Nanobody designs against a bacterial Fido domain-containing protein

The target was a bacterial Fido domain-containing protein: MSPKFLSLDDILFIHGEEIITAGGEPNIRDMEGIKACIESPKTTFDGVYLLDLYGMAAAYVSCFVFRHPFIDGNKRTALASCLTFLYLNGFEVNEEHEEELADLVVDLVTKKIDTDFLSDFLRTRSSPIS

The starting nanobody, numbered sequentially along its chain, was: QVQLVETGGGLVQAGGSLRLSCAASGRTFSTLIIAWFRQAPGTEREFVALILTSSLTDYADSVKGRFVISRDNDKNMAYLQMNSLKSEDTAIYYCGAIPSARYLARFYRGNADYWGQGTQVTVSS

Structure prediction before any mutation:
């Protein structure tokens, strides 16, 4: 079954939620950057996706935190987009690991970890939605 | 503060159609995630459908292909179009909402942060 990906409208919706909930400037700094992030998980070679589901989830995070296409809420949008993508595809990060996942997003920004580390964390800490 | 009010329930013959509406007030509707649930007597409330955007919806297996969820942010409304109704669809239908996509798992477990009062749908065979 092909992965269900987040659209531009989905990302803008999620960002808007995070700004309303936790504050910050709602303005978009780089719309083309957002569009690039939407495409980053879909990278293929010979018509086959290069990333597995968890690599795709991590690619959303890496793109939003490094391209920084929003004025505010890039980390929050990265986290929520990652979780939403997994939910759409039938998986959730176990509840006891959500705070650790938020810390890893910060660690990715400060380059204490890389995208592959984040992908492996998601792979080992996610479960099918029951 | 979010207030949800369902309308559109009623009696309908099997094979028929019905459209439920969920009116929201209070908080900015356009940032709420909306879901429909149902509960038949003696059962637990179950997830029916959810919507973030027109391109991001999901359905319980029992209703896929028959029900369509939609929203109109200008009117602060969400809708559930129910087609090809069966007697098994008889239940009280509830509109529910959460304020963030990070809580989506709550919907699949039959839960939400904000609830309407419910509207009865009865399908006669």
């Amino acid at each position: 079954m092909s992965p269900k990906f987040l659209s531009l409208d989905d990302i803008l919706f999620i960002h808007g939620e995070e700004i309303i909930t936790a504050g910050g400037e709602p303005n978009i700094r780089d719309m083309e950057g957002i569009k690039a992030c939407i495409e980053s998980p879909k990278t293929t070679f010979d018509g086959v996706y290069l990333l597995d589901l968890y690599g795709m989830a991590a690619a959303y995070v890496s793109c939003f935190v490094f391209r920084h296409p929003f004025i505010d809420g890039n980390k929050r949008t990265a986290l929520a987009s990652c979780l939403t993508f997994l939910y759409l595809n039938g998986f959730e990060v176990n509840e006891e690991h959500e705070e650790e996942l938020a810390d890893l997003v910060v660690d990715l920004v400060t380059k204490k970890i890389d995208t592959d580390f984040l992908s492996d964390f998601l792979r080992t800490r996610s479960s099918p939605i029951s | 503060q979010v207030q949800l009010v369902e309308t559109g329930g009623g009696l309908v013959q099997a094979g028929g159609s019905l459209r439920l509406s969920c009116a929201a007030s209070g908080r900015t509707f356009s940032t709420l995630i909306i879901a429909w649930f149902r509960q038949a007597p003696g059962t637990e409330r179950e997830f029916v459908a959810l919507i973030l955007t027109s391109s991001l919806t999901d359905y319980a297996d029992s209703v896929k292909g028959r029900f369509v969820i939609s929203r109109d942010n200008d009117k602060n409304m969400a809708y559930l179009q129910m087609n090809s109704l069966k007697s098994e669809d008889t239940a009280i239908y509830y509109c529910g909402a959460i304020p963030s996509a990070r809580y989506l798992a709550r919907f699949y477990r039959g839960n939400a942060d904000y609830w309407g009062q419910g509207t009865q749908v009865t399908v006669s065979s």

However plausible they may seem, the structures and binding effects described here were all predicted, not measured.

The first design changed the binder's Leu52 to Phe and Ala105 to Asp, and was predicted to be a far worse binder than the starting nanobody, which remained the working design. Leu52, in CDR2, had rested against the target's Phe13, and Ala105, in CDR3, against its Tyr87. No reliable pose emerged. A bulky ring may have crowded one site, or a charge may have disrupted nonpolar packing at the other.

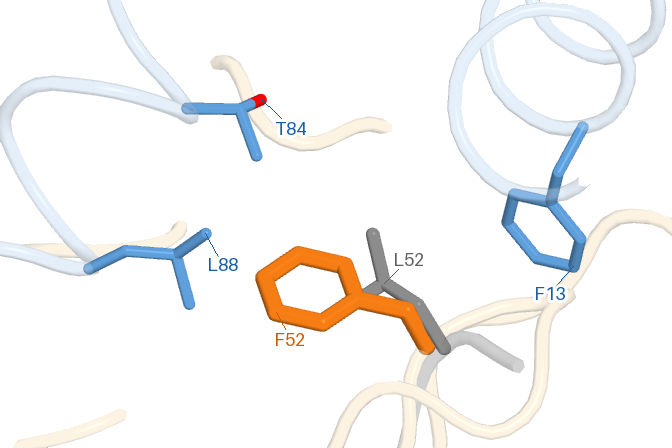
Leu52 to Phe, overlaid on the earlier pose near Phe13, Thr84 and Leu88, with the old side chain gray, the new one orange and target residues blue. These views use one predicted model apiece and draw its polar contacts as dashes; the text follows the consensus of the predictions, so the two can differ.

With Thr31 to Lys and Leu52 to Val, predicted affinity sank far below that of the working design. Thr31, in CDR1, had lain against the target's Glu17. Lysine might have complemented that acid, but the complex could not be modelled with confidence. The shorter valine may have fallen short of the target's Phe13, though either mutation could have been responsible.

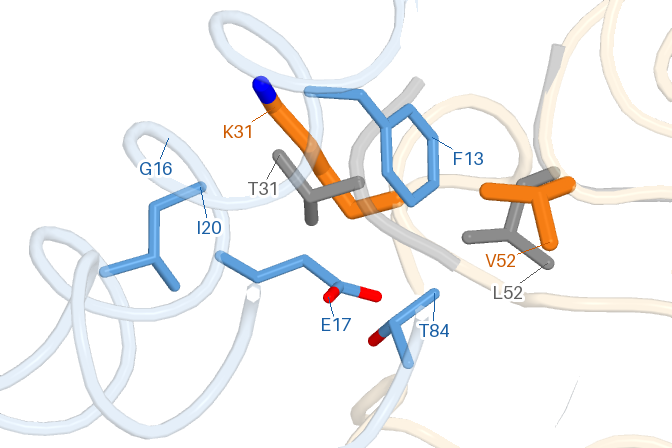
Thr31 to Lys and Leu52 to Val, with target Phe13, Glu17 and Ile20.

Leu52 to Met with Leu56 to Phe rendered the binder much less potent in the prediction. These CDR2 leucines had covered the target's Phe13 and its Asp10 and Leu88, respectively. Both replacements were hydrophobic, yet no dependable pose was found, suggesting that shape mattered as well as greasiness.

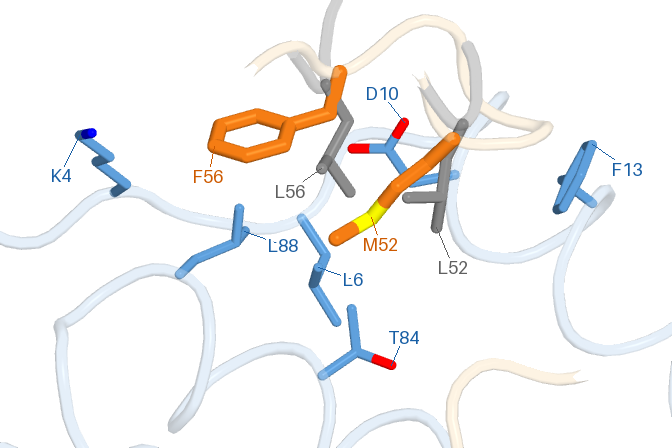
Leu52 to Met and Leu56 to Phe, overlaid on the earlier pose near target Asp10, Phe13 and Leu88.

Leu32 to Phe with Leu56 to Asn left the binder's expected affinity about on par with the working design, and neither was kept. Position 32, in CDR1, only grazed the target's Phe13 before and after. Asn56 still packed against the target's Asp10 and Leu88, adding hydrogen bonds to Asp10 and the Phe5 backbone, while the binder's Thr57 and Asp58 engaged target Lys4. CDR1, however, lost contacts with the target's Glu17 and Thr21, so gains and losses may have cancelled.

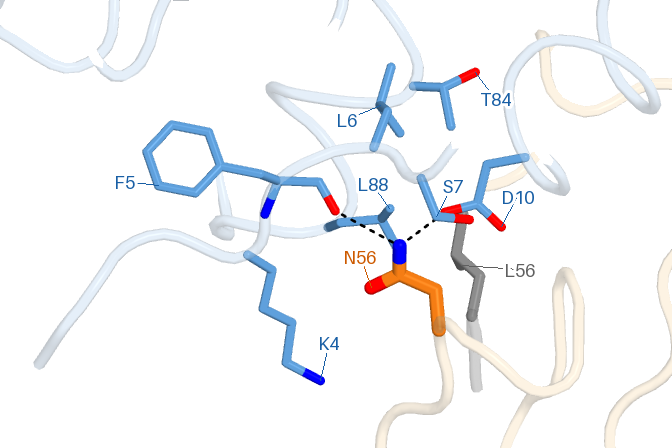
Leu56 to Asn, with target Lys4, Phe5, Asp10 and Leu88.

The design carrying Leu56 to Ile and Ala101 to Asn underperformed the working design by a wide predicted margin. Ala101, in CDR3, had sat against the target's Thr84 and hydrogen-bonded through its backbone to Glu17. The variant had no trustworthy pose. Asparagine may have been too large for that spot, or isoleucine's branching may have fitted poorly against the target's Asp10 and Leu88.

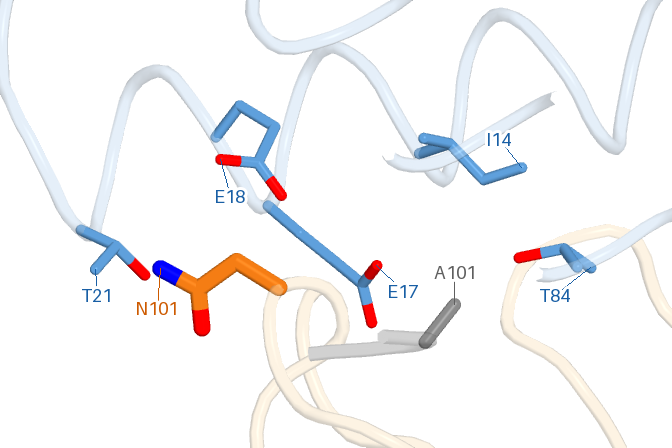
Ala101 to Asn, overlaid on the earlier pose near target Glu17, Glu18 and Thr84.

Leu56 to Phe with Arg102 to Ser gave a far worse predicted binder than the working design. Arg102, in CDR3, had made a backbone hydrogen bond to the target's Tyr87, which serine could in principle also make. No convincing pose was obtained, and that contact did not explain why.

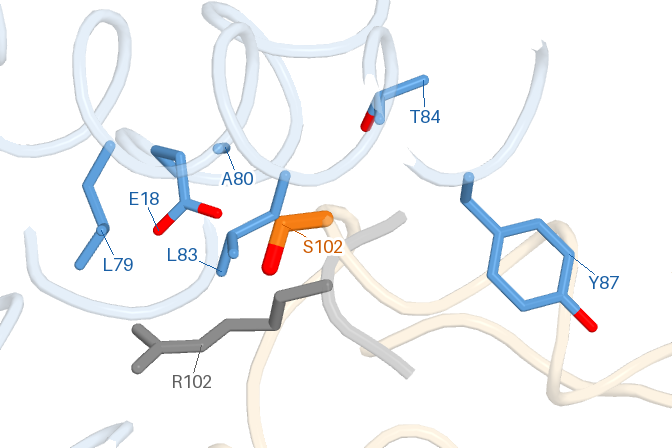
Arg102 to Ser, with target Leu79, Ala80, Leu83 and Tyr87.

With Leu32 to Gly alone, predicted affinity rose above that of the working design, and this variant replaced it. Leucine had merely brushed the target's Phe13, and glycine only skimmed Phe13 and Glu17. The gains lay elsewhere: the binder's Leu52 reached target Ile14, framework Arg71 settled against Phe13, and the Pro99 backbone hydrogen-bonded to Thr21. Hydrogen bonds from binder Ser55 to Ser7 and from Ala101 to Glu17 were lost. Removing bulk may have let the loops seat better.

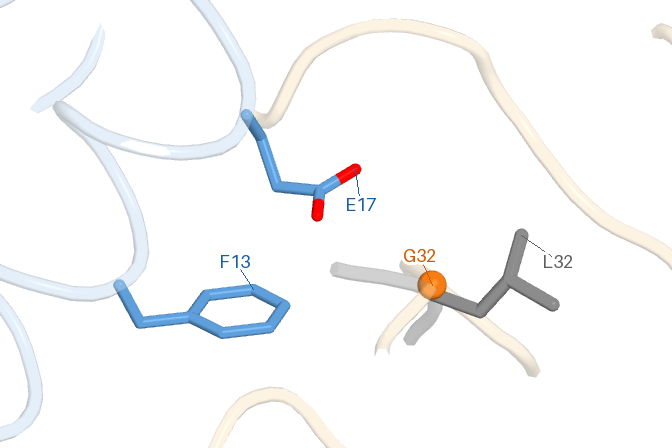
Leu32 to Gly, with target Phe13 and Glu17.

Leu56 to Phe with Tyr108 to Gly made the binder less potent than the working design in the prediction. Phe56 kept leucine's contacts and added the target's Leu6 and Thr84, but Gly108, in CDR3, made no lasting contact where tyrosine had leaned on target Ile129. The pose shifted and gained some CDR2 contacts, while the binder's Ile33, Leu52 and Pro99 lost the target's Phe13, Ile14 and Thr21, respectively. Losing the side chain at 108 may have unsettled CDR3.

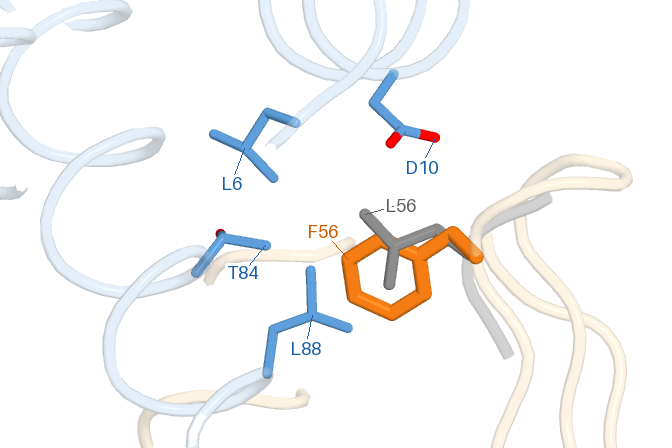
Leu56 to Phe, with target Leu6, Asp10, Thr84 and Leu88.

Leu56 to Arg with Arg109 to Ser was expected to make the binder far inferior to the working design. Arg109, in CDR3, had formed salt bridges with the target's Glu92 and Glu95, which serine could not replace. Arg56, meanwhile, put a charge where leucine had met target Leu88. Either could explain why no reliable pose remained.

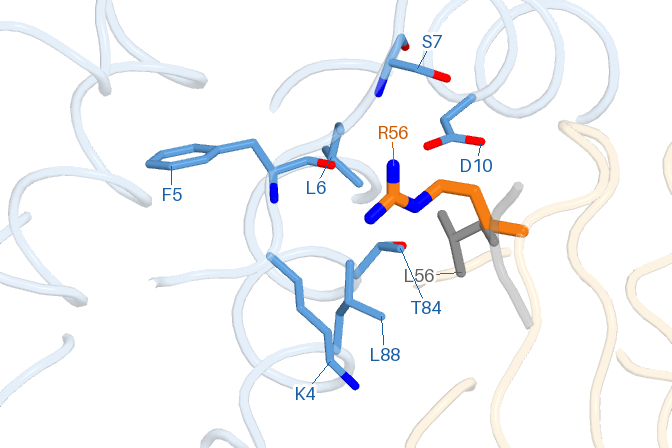
Leu56 to Arg, overlaid on the earlier pose near target Lys4, Asp10 and Leu88.

The design carrying Gly32 to Asn and Leu56 to Phe outperformed the working design in predicted binding, and both mutations were carried forward. Unlike glycine, Asn32 packed against the target's Phe13 and Glu17 and hydrogen-bonded to Glu17. Phe56 added target Thr84 to Asp10 and Leu88, and the binder's Ser30 gained contact with Ile20. The credit could not be divided, but Phe56 was evidently acceptable here, hinting that its earlier showings depended on the accompanying residues.

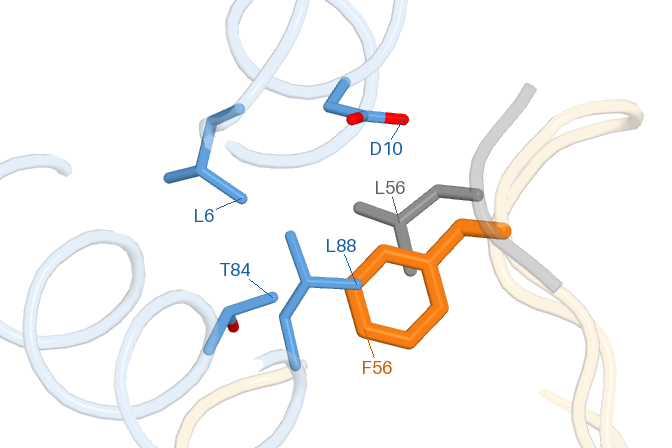
Leu56 to Phe, with target Leu6, Asp10, Thr84 and Leu88.

Ile33 to Thr with Leu52 to Ile produced a much worse predicted binder than the working design. Ile33, in CDR1, had packed against the target's Phe13 and Glu17, and Leu52 against Phe13 and Ile14. The variant could not be placed with confidence. A smaller, more polar residue beside a differently branched one may have spoiled the fit around that aromatic ring.

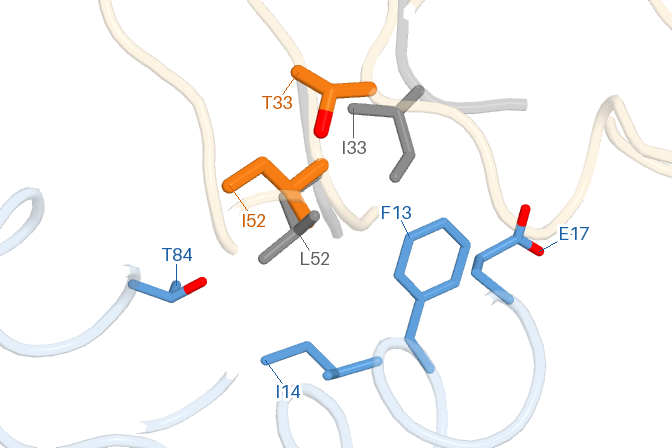
Leu52 to Ile and Ile33 to Thr, overlaid on the earlier pose near target Phe13, Ile14 and Glu17.

With Phe29 to Met and Ser30 to Trp, both in CDR1, predicted affinity fell below that of the working design. Met29 did not hold phenylalanine's contact with the target's Thr21. Trp30 still touched target Ile20 but lacked serine's hydrogen bonds to Glu17 and Thr21. The binder's Asn32 also lost Glu17, and Ala105 lost Glu92. The large indole may have disturbed a polar network that suited a small hydroxyl.

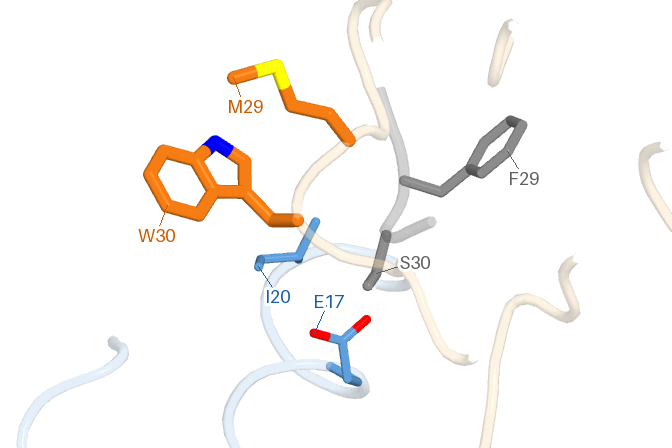
Ser30 to Trp and Phe29 to Met, with the old binder overlaid on the new pose near target Glu17 and Ile20.

Leu104 to Asp alone rendered the binder far less potent in the prediction. Leu104, in CDR3, had packed against the target's Thr84 and Tyr87, and with aspartate there was no credible pose. The likely cost was replacing nonpolar packing with a hard-to-bury negative charge, on a target face already rich in acids.

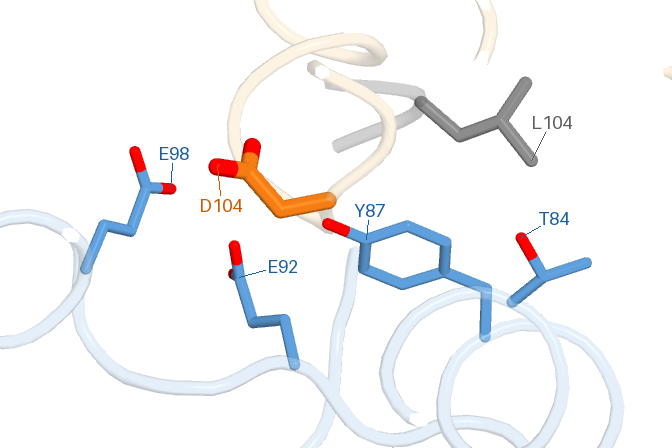
Leu104 to Asp, overlaid on the earlier pose near target Thr84, Tyr87, Glu92 and Glu98.

Phe29 to His with Tyr108 to Ile made the binder superior in predicted affinity, and this became the working design. His29 gave up the target's Thr21 and only grazed Ile20, while Ile108 packed against target Tyr87 instead of Ile129. The binder's Phe56 and Asp58 also reached Tyr87, by packing and a hydrogen bond respectively, and Leu52 gained Asp10. Closer enclosure of Tyr87 may have outweighed the Glu17 contacts lost by binder Asn32 and Ile33, though neither mutation was tested alone.

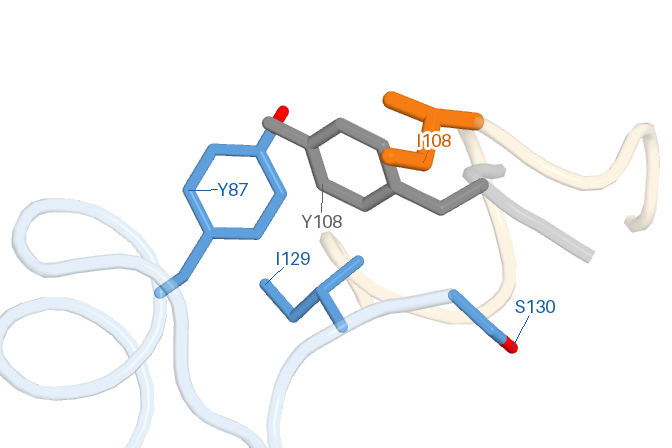
Tyr108 to Ile, with target Tyr87, Ile129 and Ser130.

The design carrying Thr53 to Ile and Arg102 to Gln fell far short of the working design in predicted binding. Thr53, in CDR2, had packed against the target's Asp9, Asp10 and Phe13 and hydrogen-bonded to Asp10. Arg102 had by then come to lie along target Leu79, Ala80 and Leu83. No dependable pose was found, perhaps because isoleucine lacked the hydroxyl or glutamine lacked arginine's reach and charge.

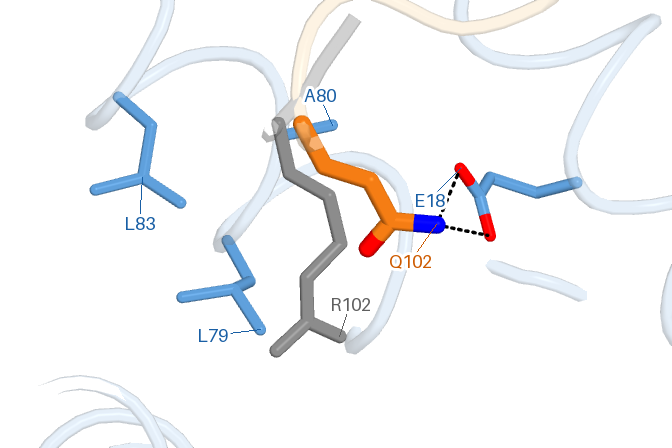
Arg102 to Gln, with target Glu18, Leu79, Ala80 and Leu83.

The best design overall therefore differed from the start by Phe29 to His, Leu32 to Asn, Leu56 to Phe and Tyr108 to Ile. It had a confidently modelled interface and was predicted to bind far better than the starting nanobody: QVQLVETGGGLVQAGGSLRLSCAASGRTHSTNIIAWFRQAPGTEREFVALILTSSFTDYADSVKGRFVISRDNDKNMAYLQMNSLKSEDTAIYYCGAIPSARYLARFIRGNADYWGQGTQVTVSS

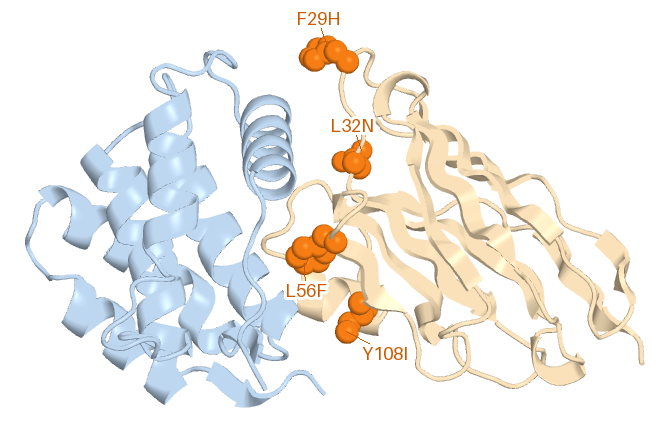
The final complex, with the target pale blue, the binder pale orange and side chains that differ from the start as orange spheres.

The predictions favored close packing around the target's Phe13 and Tyr87. The binder's Ile33, Leu52, Thr53 and Arg71 covered Phe13, and every design that replaced Leu52 fared far worse, although each carried a second mutation. Tyr87 was met by hydrophobic residues at binder positions 56, 104 and 108, with a hydrogen bond from Asp58. Small Ala101 fitted against target Thr84, and long Arg102 lay along the same helix.

Around that core, the models favored small hydroxyl residues at binder positions 30, 53 and 100, facing the target's Glu17, Asp10 and Glu18, and arginines at 106 and 109, facing its Glu92, Glu95 and Glu98. Position 32 did best with something less bulky than leucine. The clearest thing to avoid was an acid at 104. Paired mutations gave less certain warnings against an acid at 105, a large ring at 30, glycine at 108, and removing Arg102 or Arg109.